Shaping a minibinder against a RES family NAD+ phosphorylase

The target is a RES family NAD+ phosphorylase from Chitinibacteraceae, or possibly one domain of that protein.

Target sequence: MQVWRLARAAYATDLSGYGAALFGGRWNHRDVPAVYTATSRALAVLEVLAHLPEPGLMPDDYQLISIDLPDDPALFHTLAPPTGWDAVPAGDTSRDAGTGWLKQSGQLGLYLPSVIVPLDRNMLLNPAHPLLRDGTIQAVIEGPFDFDGRVLNLLA

The starting point was a minibinder of 64 residues, folded into three helices.

Starting sequence: MLTPEERKEKDELIDKMLDFFVKHGVPYDPSGNAFEKVLAVLDDEELKEFLKYAKAAMEILAGA

Here is the predicted structure of the unmutated complex.
Amino acid sequence: MQVWRLARAAYATDLSGYGAALFGGRWNHRDVPAVYTATSRALAVLEVLAHLPEPGLMPDDYQLISIDLPDDPALFHTLAPPTGWDAVPAGDTSRDAGTGWLKQSGQLGLYLPSVIVPLDRNMLLNPAHPLLRDGTIQAVIEGPFDFDGRVLNLLA
Amino acid sequence: MLTPEERKEKDELIDKMLDFFVKHGVPYDPSGNAFEKVLAVLDDEELKEFLKYAKAAMEILAGA
Repeated sequence: MQVWRLARAAYATDLSGYGAALFGGRWNHRDVPAVYTATSRALAVLEVLAHLPEPGLMPDDYQLISIDLPDDPALFHTLAPPTGWDAVPAGDTSRDAGTGWLKQSGQLGLYLPSVIVPLDRNMLLNPAHPLLRDGTIQAVIEGPFDFDGRVLNLLA
Repeated sequence: MLTPEERKEKDELIDKMLDFFVKHGVPYDPSGNAFEKVLAVLDDEELKEFLKYAKAAMEILAGA
């Protein structure tokens, strides 16, 4: 199965999860490594667009990244979303749920709801999982990604 | 586990990275996209400096 990221070239293939650890996220507390991915390319693009601080000059070095994961269902869990998981800004209920899974489950991936498209799924990857630590799972650059000008005009 | 000294060093690097958030008016928000949000507004010179601090902080976290 595949998951996707959209990221700037200098950071695009990093699967260490330390970027998310530096500031925390919706599903991880600070100091807890996590890799945020989407289960479709379109969702990966929307997640970036929805979180831009304001309309302006978009960087021109975004890369679309695919990650091939094993199909073994034992490696994955689907989160039953806790009450308040979709708060803006994110609250501790989602951070506690994701952090708990990252530290305790021993699994590779956690299916998560998307705040942007709630019936679609994101996937949190656990960088401490042996398959990520030993380099069995690798990020693959699908290519440079240019945002469509009509889409950018909607953000202006 | 980070030692107290390692935590202090990491936090000082985080403070240097937060200067870019202030400079660009990006709210620090622990919702999971703060790192990506600031990366989207940095010019090439700022990006090099920011990633220098981020890499140093990441190495401290990885060494724990």

The site on the target centred on a largely hydrophobic patch formed by Tyr11, Tyr18, Gly19, Leu22 and Phe23. Around it lay charged residues, including Arg8, Arg30, Asp31 and Arg95, along with His51 and Pro53.

A script chose the mutations, applying each set to the running best, which was initially the starting design. Mutation names always refer to the binder. All structures and outcomes here are model predictions, not experimental measurements.

1. A62S made no real difference to predicted binding. The binder's Ala62, in the third helix, rested against the target's Tyr18, and serine did the same. There appeared to be room for a small hydroxyl but no new partner for it. The starting design remained the running best.

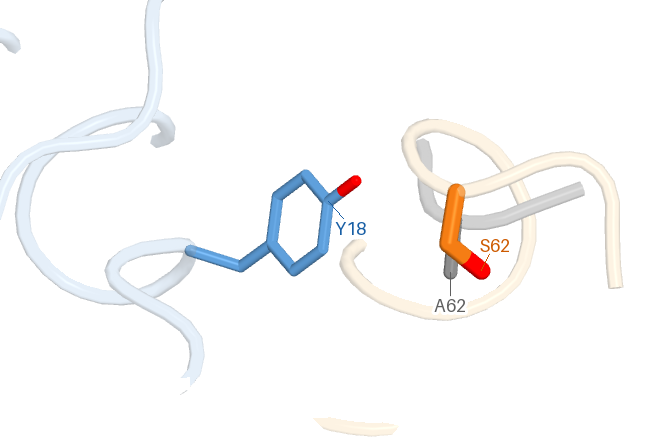
A62S beside the target's Tyr18, with the old side chain in gray, the new one in orange and target residues in blue. The close-ups each come from a single predicted structure, whose polar contacts are dashed; the text counts only contacts that most of the models share.

2. In silico, the affinity of E36D+L47E was on par with the running best. Both original side chains had only grazed the target. Now Asp36, in the binder's second helix, hydrogen-bonded to the target's Tyr11, while Glu47, in the third, formed a salt bridge with the target's Arg8. Other contacts came and went, and the losses included the backbone hydrogen bond from binder Leu39 to that same arginine. Gains and losses may have cancelled out, and neither mutation was kept.

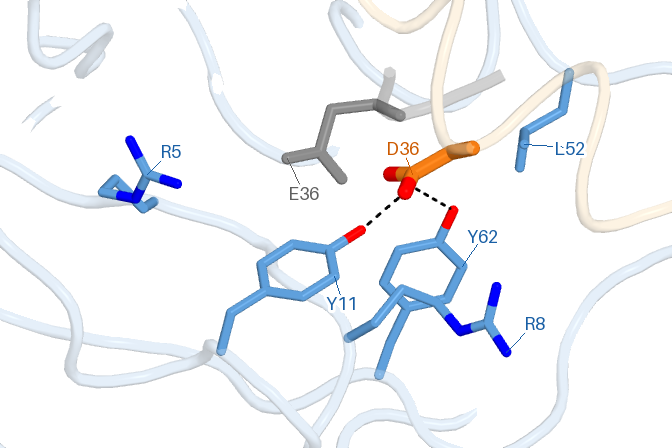
E36D with target residues Arg5, Arg8, Tyr11, Leu52 and Tyr62.

3. For F35T+E36Q+A57P, the computed verdict was strongly detrimental. The model could no longer place the binder with confidence. The binder's Phe35 had reached from the second helix across the target's Tyr11, Gly19, Leu22 and Phe23, a surface that small, polar threonine could hardly cover. Binder Glu36 and Ala57 had been marginal to the interface, but proline at 57 could also have disrupted the third helix, so the cause was not isolated.

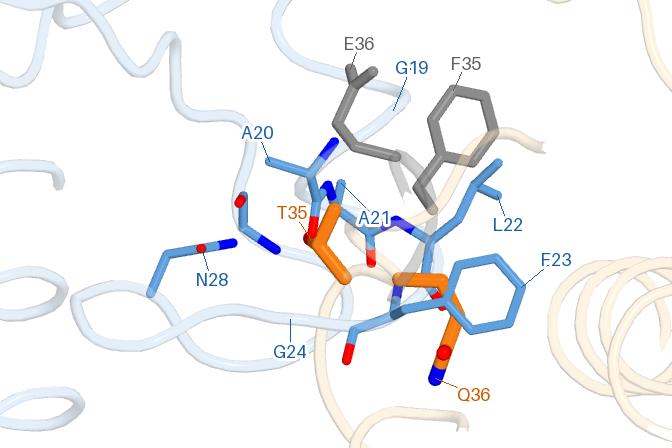
F35T and E36Q laid onto the earlier design's pose, near target residues including Gly19, Leu22 and Phe23.

4. A40R+V41S made predicted binding much weaker. In the binder's second helix, Ala40 had sat just within reach of the target's Arg8, Leu52 and Pro59, among others, while Val41 leaned on the target's Pro53. The variant had no reliable pose to inspect. A long, positive arginine may have been hard to fit near Arg8, and serine offered less nonpolar surface than valine.

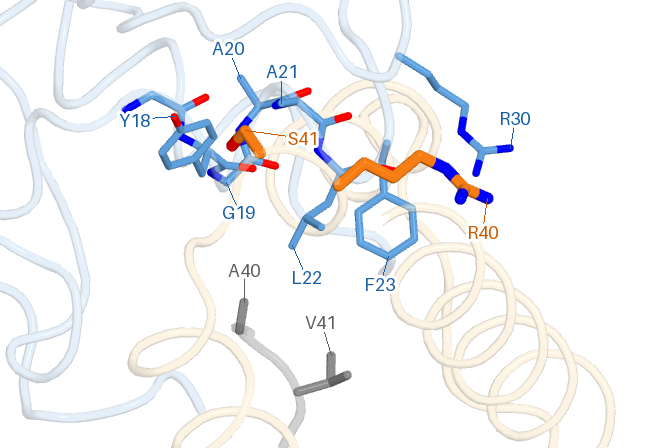
A40R and V41S laid onto the earlier design's pose, with target residues including Tyr18, Leu22, Phe23 and Arg30.

5. The modelled affinity of F21M+F35M+L39R declined relative to the running best, and its placement was uncertain. Two binder rings gave way to flexible methionines: Phe21, which had met the target's Phe23 from the first helix, and Phe35 on the hydrophobic patch. The third mutation added a positive charge where the binder's backbone had hydrogen-bonded to the target's Arg8. Poorer packing or charge repulsion could each have contributed.

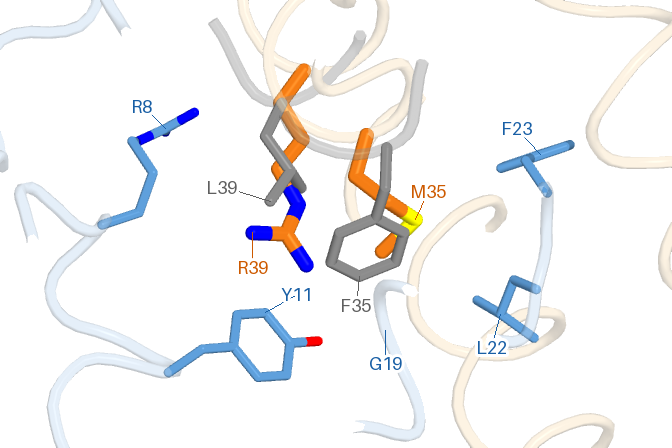
F35M and L39R with the target's Arg8, Tyr11, Gly19, Leu22 and Phe23.

6. The prediction for F35V+L47I came back sharply unfavorable, with no dependable bound structure. Binder Leu47 had only brushed the target's Arg8, which made the loss of the binder's broadly buried Phe35 the likelier cause. Valine is hydrophobic but much shorter, so reach may have mattered as much as greasiness. Both new residues are also beta-branched, which helices tend to disfavor.

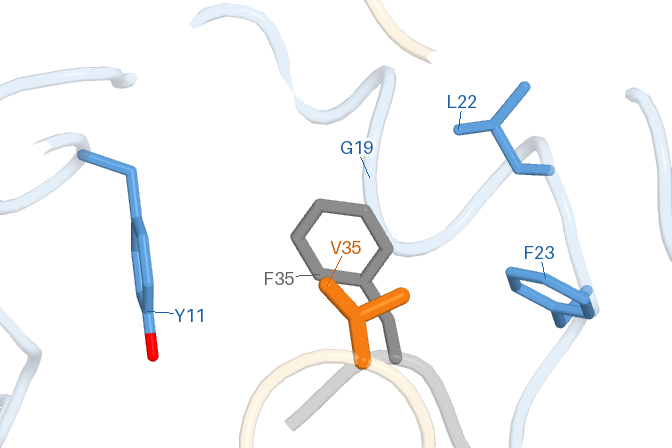
F35V with the target's Tyr11, Gly19, Leu22 and Phe23.

7. L47Y left predicted binding about the same. The tyrosine lay against the target's Arg8 more fully than leucine had, a natural pairing of ring and arginine. However, binder Phe21 and Ala34 lost touch with the target's Phe23, and binder Phe35 with the target's Gly19. That looked like an even trade, and the starting design stayed in place.

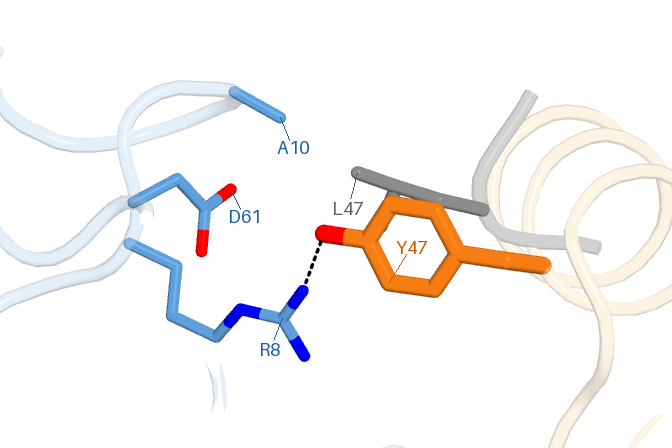
L47Y with the target's Arg8, Ala10 and Asp61.

8. In silico, the affinity of P30A improved over the running best. In the loop after the binder's first helix, both proline and alanine made a backbone hydrogen bond to the target's Arg95. The new contact appeared elsewhere, as binder Leu47 settled against the target's Arg8. Perhaps a less constrained loop let the binder seat itself better. This variant became the running best.

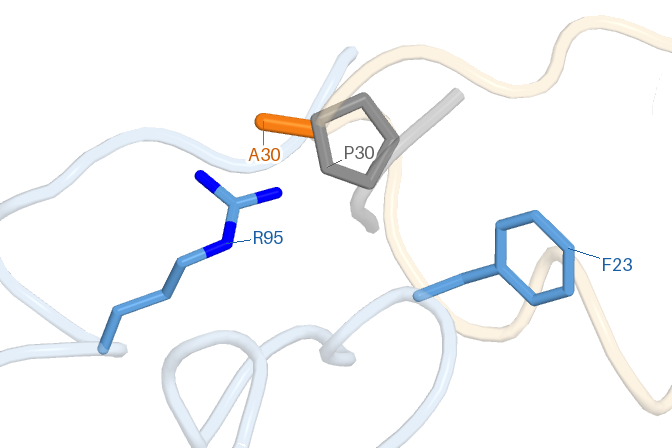
P30A with the target's Phe23 and Arg95.

9. L47P+M58Q was computed to be highly detrimental, and no trustworthy pose emerged. Both positions lay in the binder's third helix, where Leu47 had rested on the target's Arg8 and Met58 had nestled among the target's Tyr11, Tyr18 and Leu22. Proline could have distorted the helix, while glutamine put a polar amide in a hydrophobic spot. Either might have been enough.

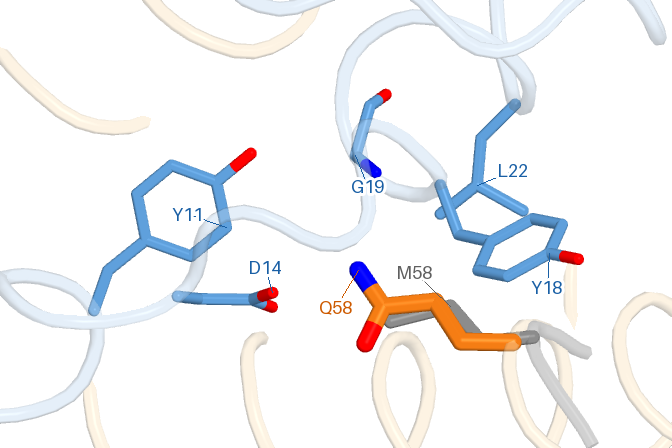
M58Q with target residues including Tyr11, Tyr18 and Leu22.

10. A62N weakened predicted binding severely. The binder's Ala62 had packed against the target's Tyr18, but with asparagine the model found no convincing arrangement. Since serine had been tolerated on the starting design, polarity alone seemed an unlikely explanation. The larger amide may simply not have fitted beside the ring.

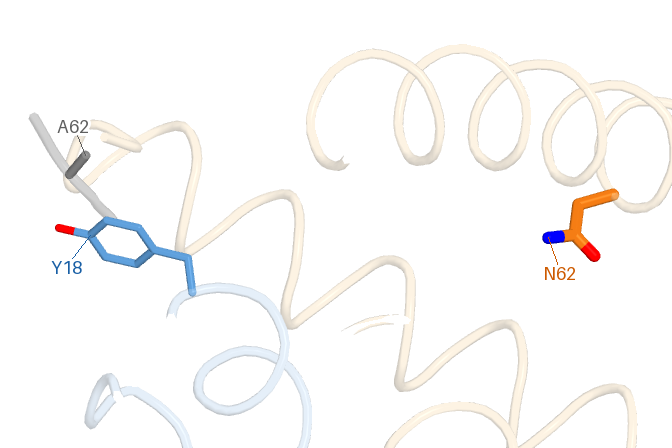
A62N laid onto the earlier design's pose, beside the target's Tyr18.

11. The modelled affinity of M17L+F21Y+F35P fell far below the running best, leaving the pose unresolved. In the binder's first helix, Met17 had touched the target's Leu22 and Phe23, and Phe21 had also touched Phe23. Their replacements were fairly conservative, whereas proline at 35 removed the ring that spanned the patch. That was the leading suspect, although Phe35 had never been changed alone.

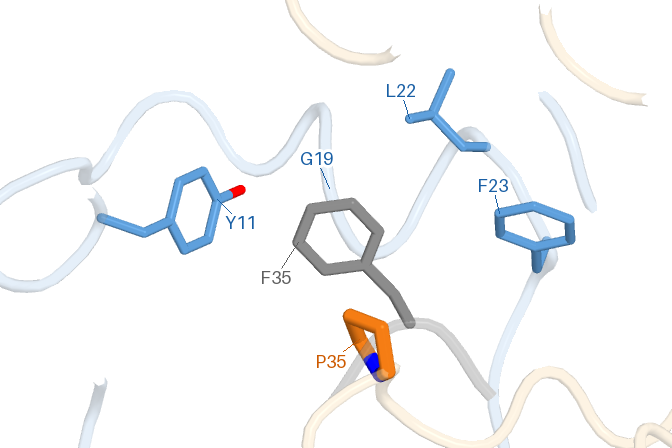
F35P laid onto the earlier design's pose, with the target's Tyr11, Gly19, Leu22 and Phe23.

12. For L47E, the computed verdict was heavily detrimental. Leucine had packed against the target's Arg8, but glutamate scarcely reached it and formed no salt bridge. Binder Ile14 and Ala34 also slipped off the target's Phe23, and Met17 off its Leu22, while binder Ala40 gained contact with the target's Pro53. The same glutamate had bridged to Arg8 in variant 2, alongside E36D and before P30A, so its effect apparently depended on context.

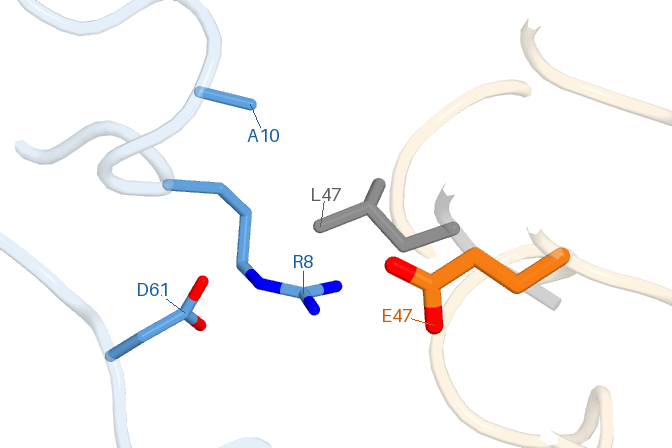
L47E with the target's Arg8, Ala10 and Asp61.

13. A30P+K37E+V41S made predicted binding weaker. The binder's restored Pro30 held no lasting contact, giving up alanine's backbone hydrogen bond to the target's Arg95. Binder Glu37 still lay against the target's His51, as lysine had, but Ser41 kept little of valine's contact with the target's Pro53. Undoing P30A and thinning that packing were both plausible costs, and the charge reversal could not be judged separately.

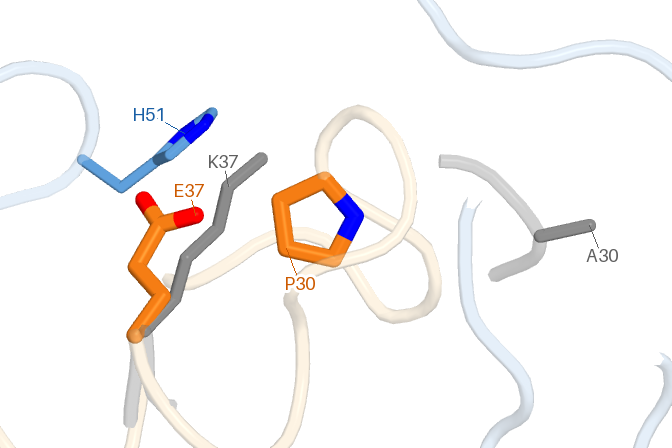
A30P and K37E, with the old binder laid onto the new pose, and the target's His51.

14. In silico, the affinity of A34Y declined relative to the running best. At the start of the binder's second helix, tyrosine kept alanine's contact with the target's Phe23 and added a hydrogen bond to the target's Arg95. The contacts therefore did not explain the decline, though the bulky ring may have been awkward to accommodate.

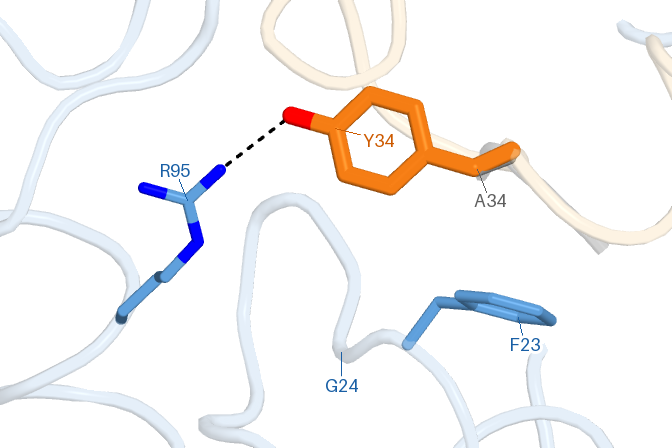
A34Y with the target's Phe23, Gly24 and Arg95.

15. The prediction for K37R+L39A was favorable. Binder Arg37 kept lysine's packing against the target's His51 and added a hydrogen bond to it. Binder Ala39 retained the backbone bond to the target's Arg8 and now touched the target's Tyr11, as did binder Leu51, although binder Phe35 lost contact with the target's Phe23. The smaller side chain may have allowed a closer approach, but the credit belonged to the pair. Both mutations entered the running best.

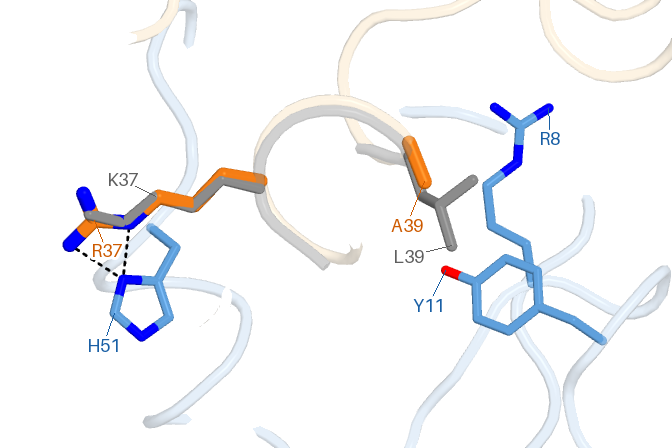
L39A and K37R with the target's Arg8, Tyr11 and His51.

16. D19E+A34P+V41H made predicted binding stronger. Binder position 19, in the first helix, had no consistent target contact before or after. Binder Pro34 and His41 preserved their predecessors' packing on the target's Phe23 and Pro53, respectively. Binder Gly32 gained a backbone-to-backbone hydrogen bond with the target's Arg26, and binder Phe35 regained the target's Phe23. Proline often suits the start of a helix and may have steadied the adjoining loop, though it was not tested alone. All three were carried forward.

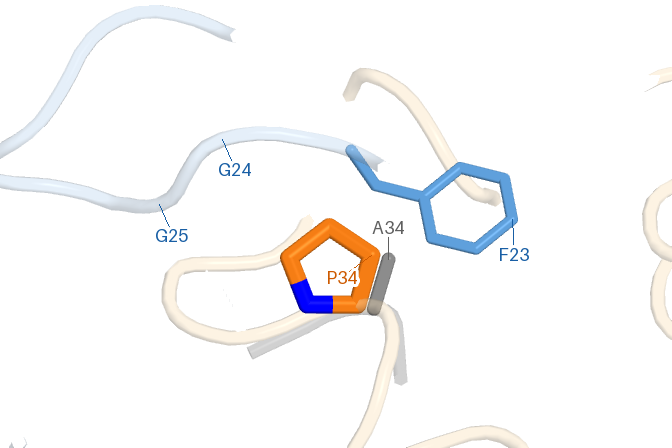
A34P with the target's Phe23, Gly24 and Gly25.

17. The modelled affinity of K10H+L18K improved over the running best. In the binder's first helix, Lys10 had formed a salt bridge with the target's Asp31 while sitting close to the target's positive Arg30. Histidine only skimmed them, shedding the bridge and probably the repulsion too. Binder Lys18 packed on the target's Phe23 as leucine had, presumably through its hydrocarbon stem. Binder Tyr28 gained contact with that ring as Phe35 lost it. Charge relief may have helped, but the two effects were not separated, and both mutations were kept.

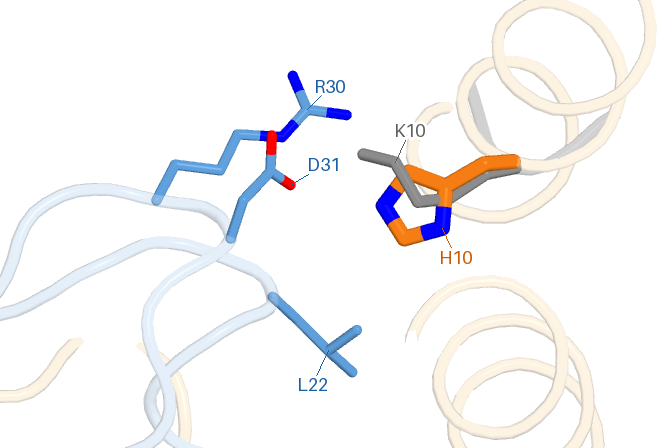
K10H with the target's Leu22, Arg30 and Asp31.

Variant 17 was the best overall, carrying K10H+L18K+D19E+P30A+A34P+K37R+L39A+V41H. Its predicted binding was far better than that of the starting design, and its interface was modelled with confidence.

Final sequence: MLTPEERKEHDELIDKMKEFFVKHGVPYDASGNPFERVAAHLDDEELKEFLKYAKAAMEILAGA

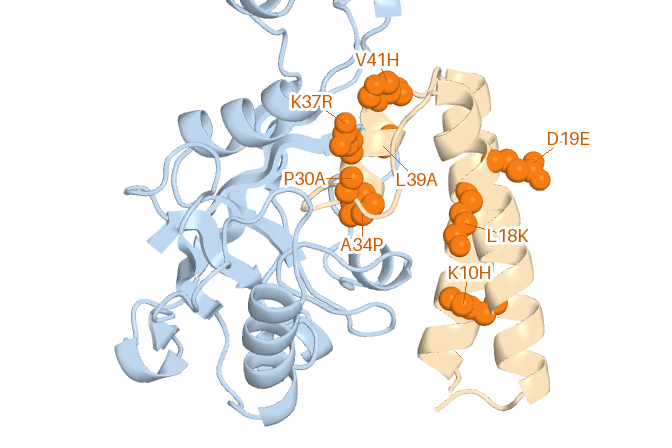
The final complex, with the target in pale blue, the binder in pale orange and side chains that differ from the start as orange spheres.

For this target, the predictions favored thorough coverage of the hydrophobic patch. Binder Phe35 spanned the target's Tyr11, Gly19 and Leu22, and every variant replacing it fared worse, albeit with other mutations present. Binder Ile14, Met17, Lys18, Phe21, Tyr28 and Pro34 surrounded the target's Phe23 with nonpolar surface. The target's Tyr18 was covered by binder Met58, Leu61 and a small residue at 62, alanine or serine.

At the edges, the favored binder had alanine at 30, arginine at 37 against the target's His51, and valine or histidine at 41 against its Pro53. The target's Arg8 took backbone hydrogen bonds from binder Ala39 and Leu42, and packing from leucine at 47, where tyrosine was also tolerated. Salt bridges completed the rim, with binder Arg7, Asp11, Glu36 and Asp44 pairing with the target's Asp31, Arg30, Arg5 and Arg8, respectively.

The predictions argued against tyrosine at binder position 34, asparagine at 62 and glutamate introduced alone at 47. Less directly, they discouraged replacing Phe35, serine at 41 and prolines within the third helix. An added hydrogen bond or salt bridge did not by itself mean better predicted binding.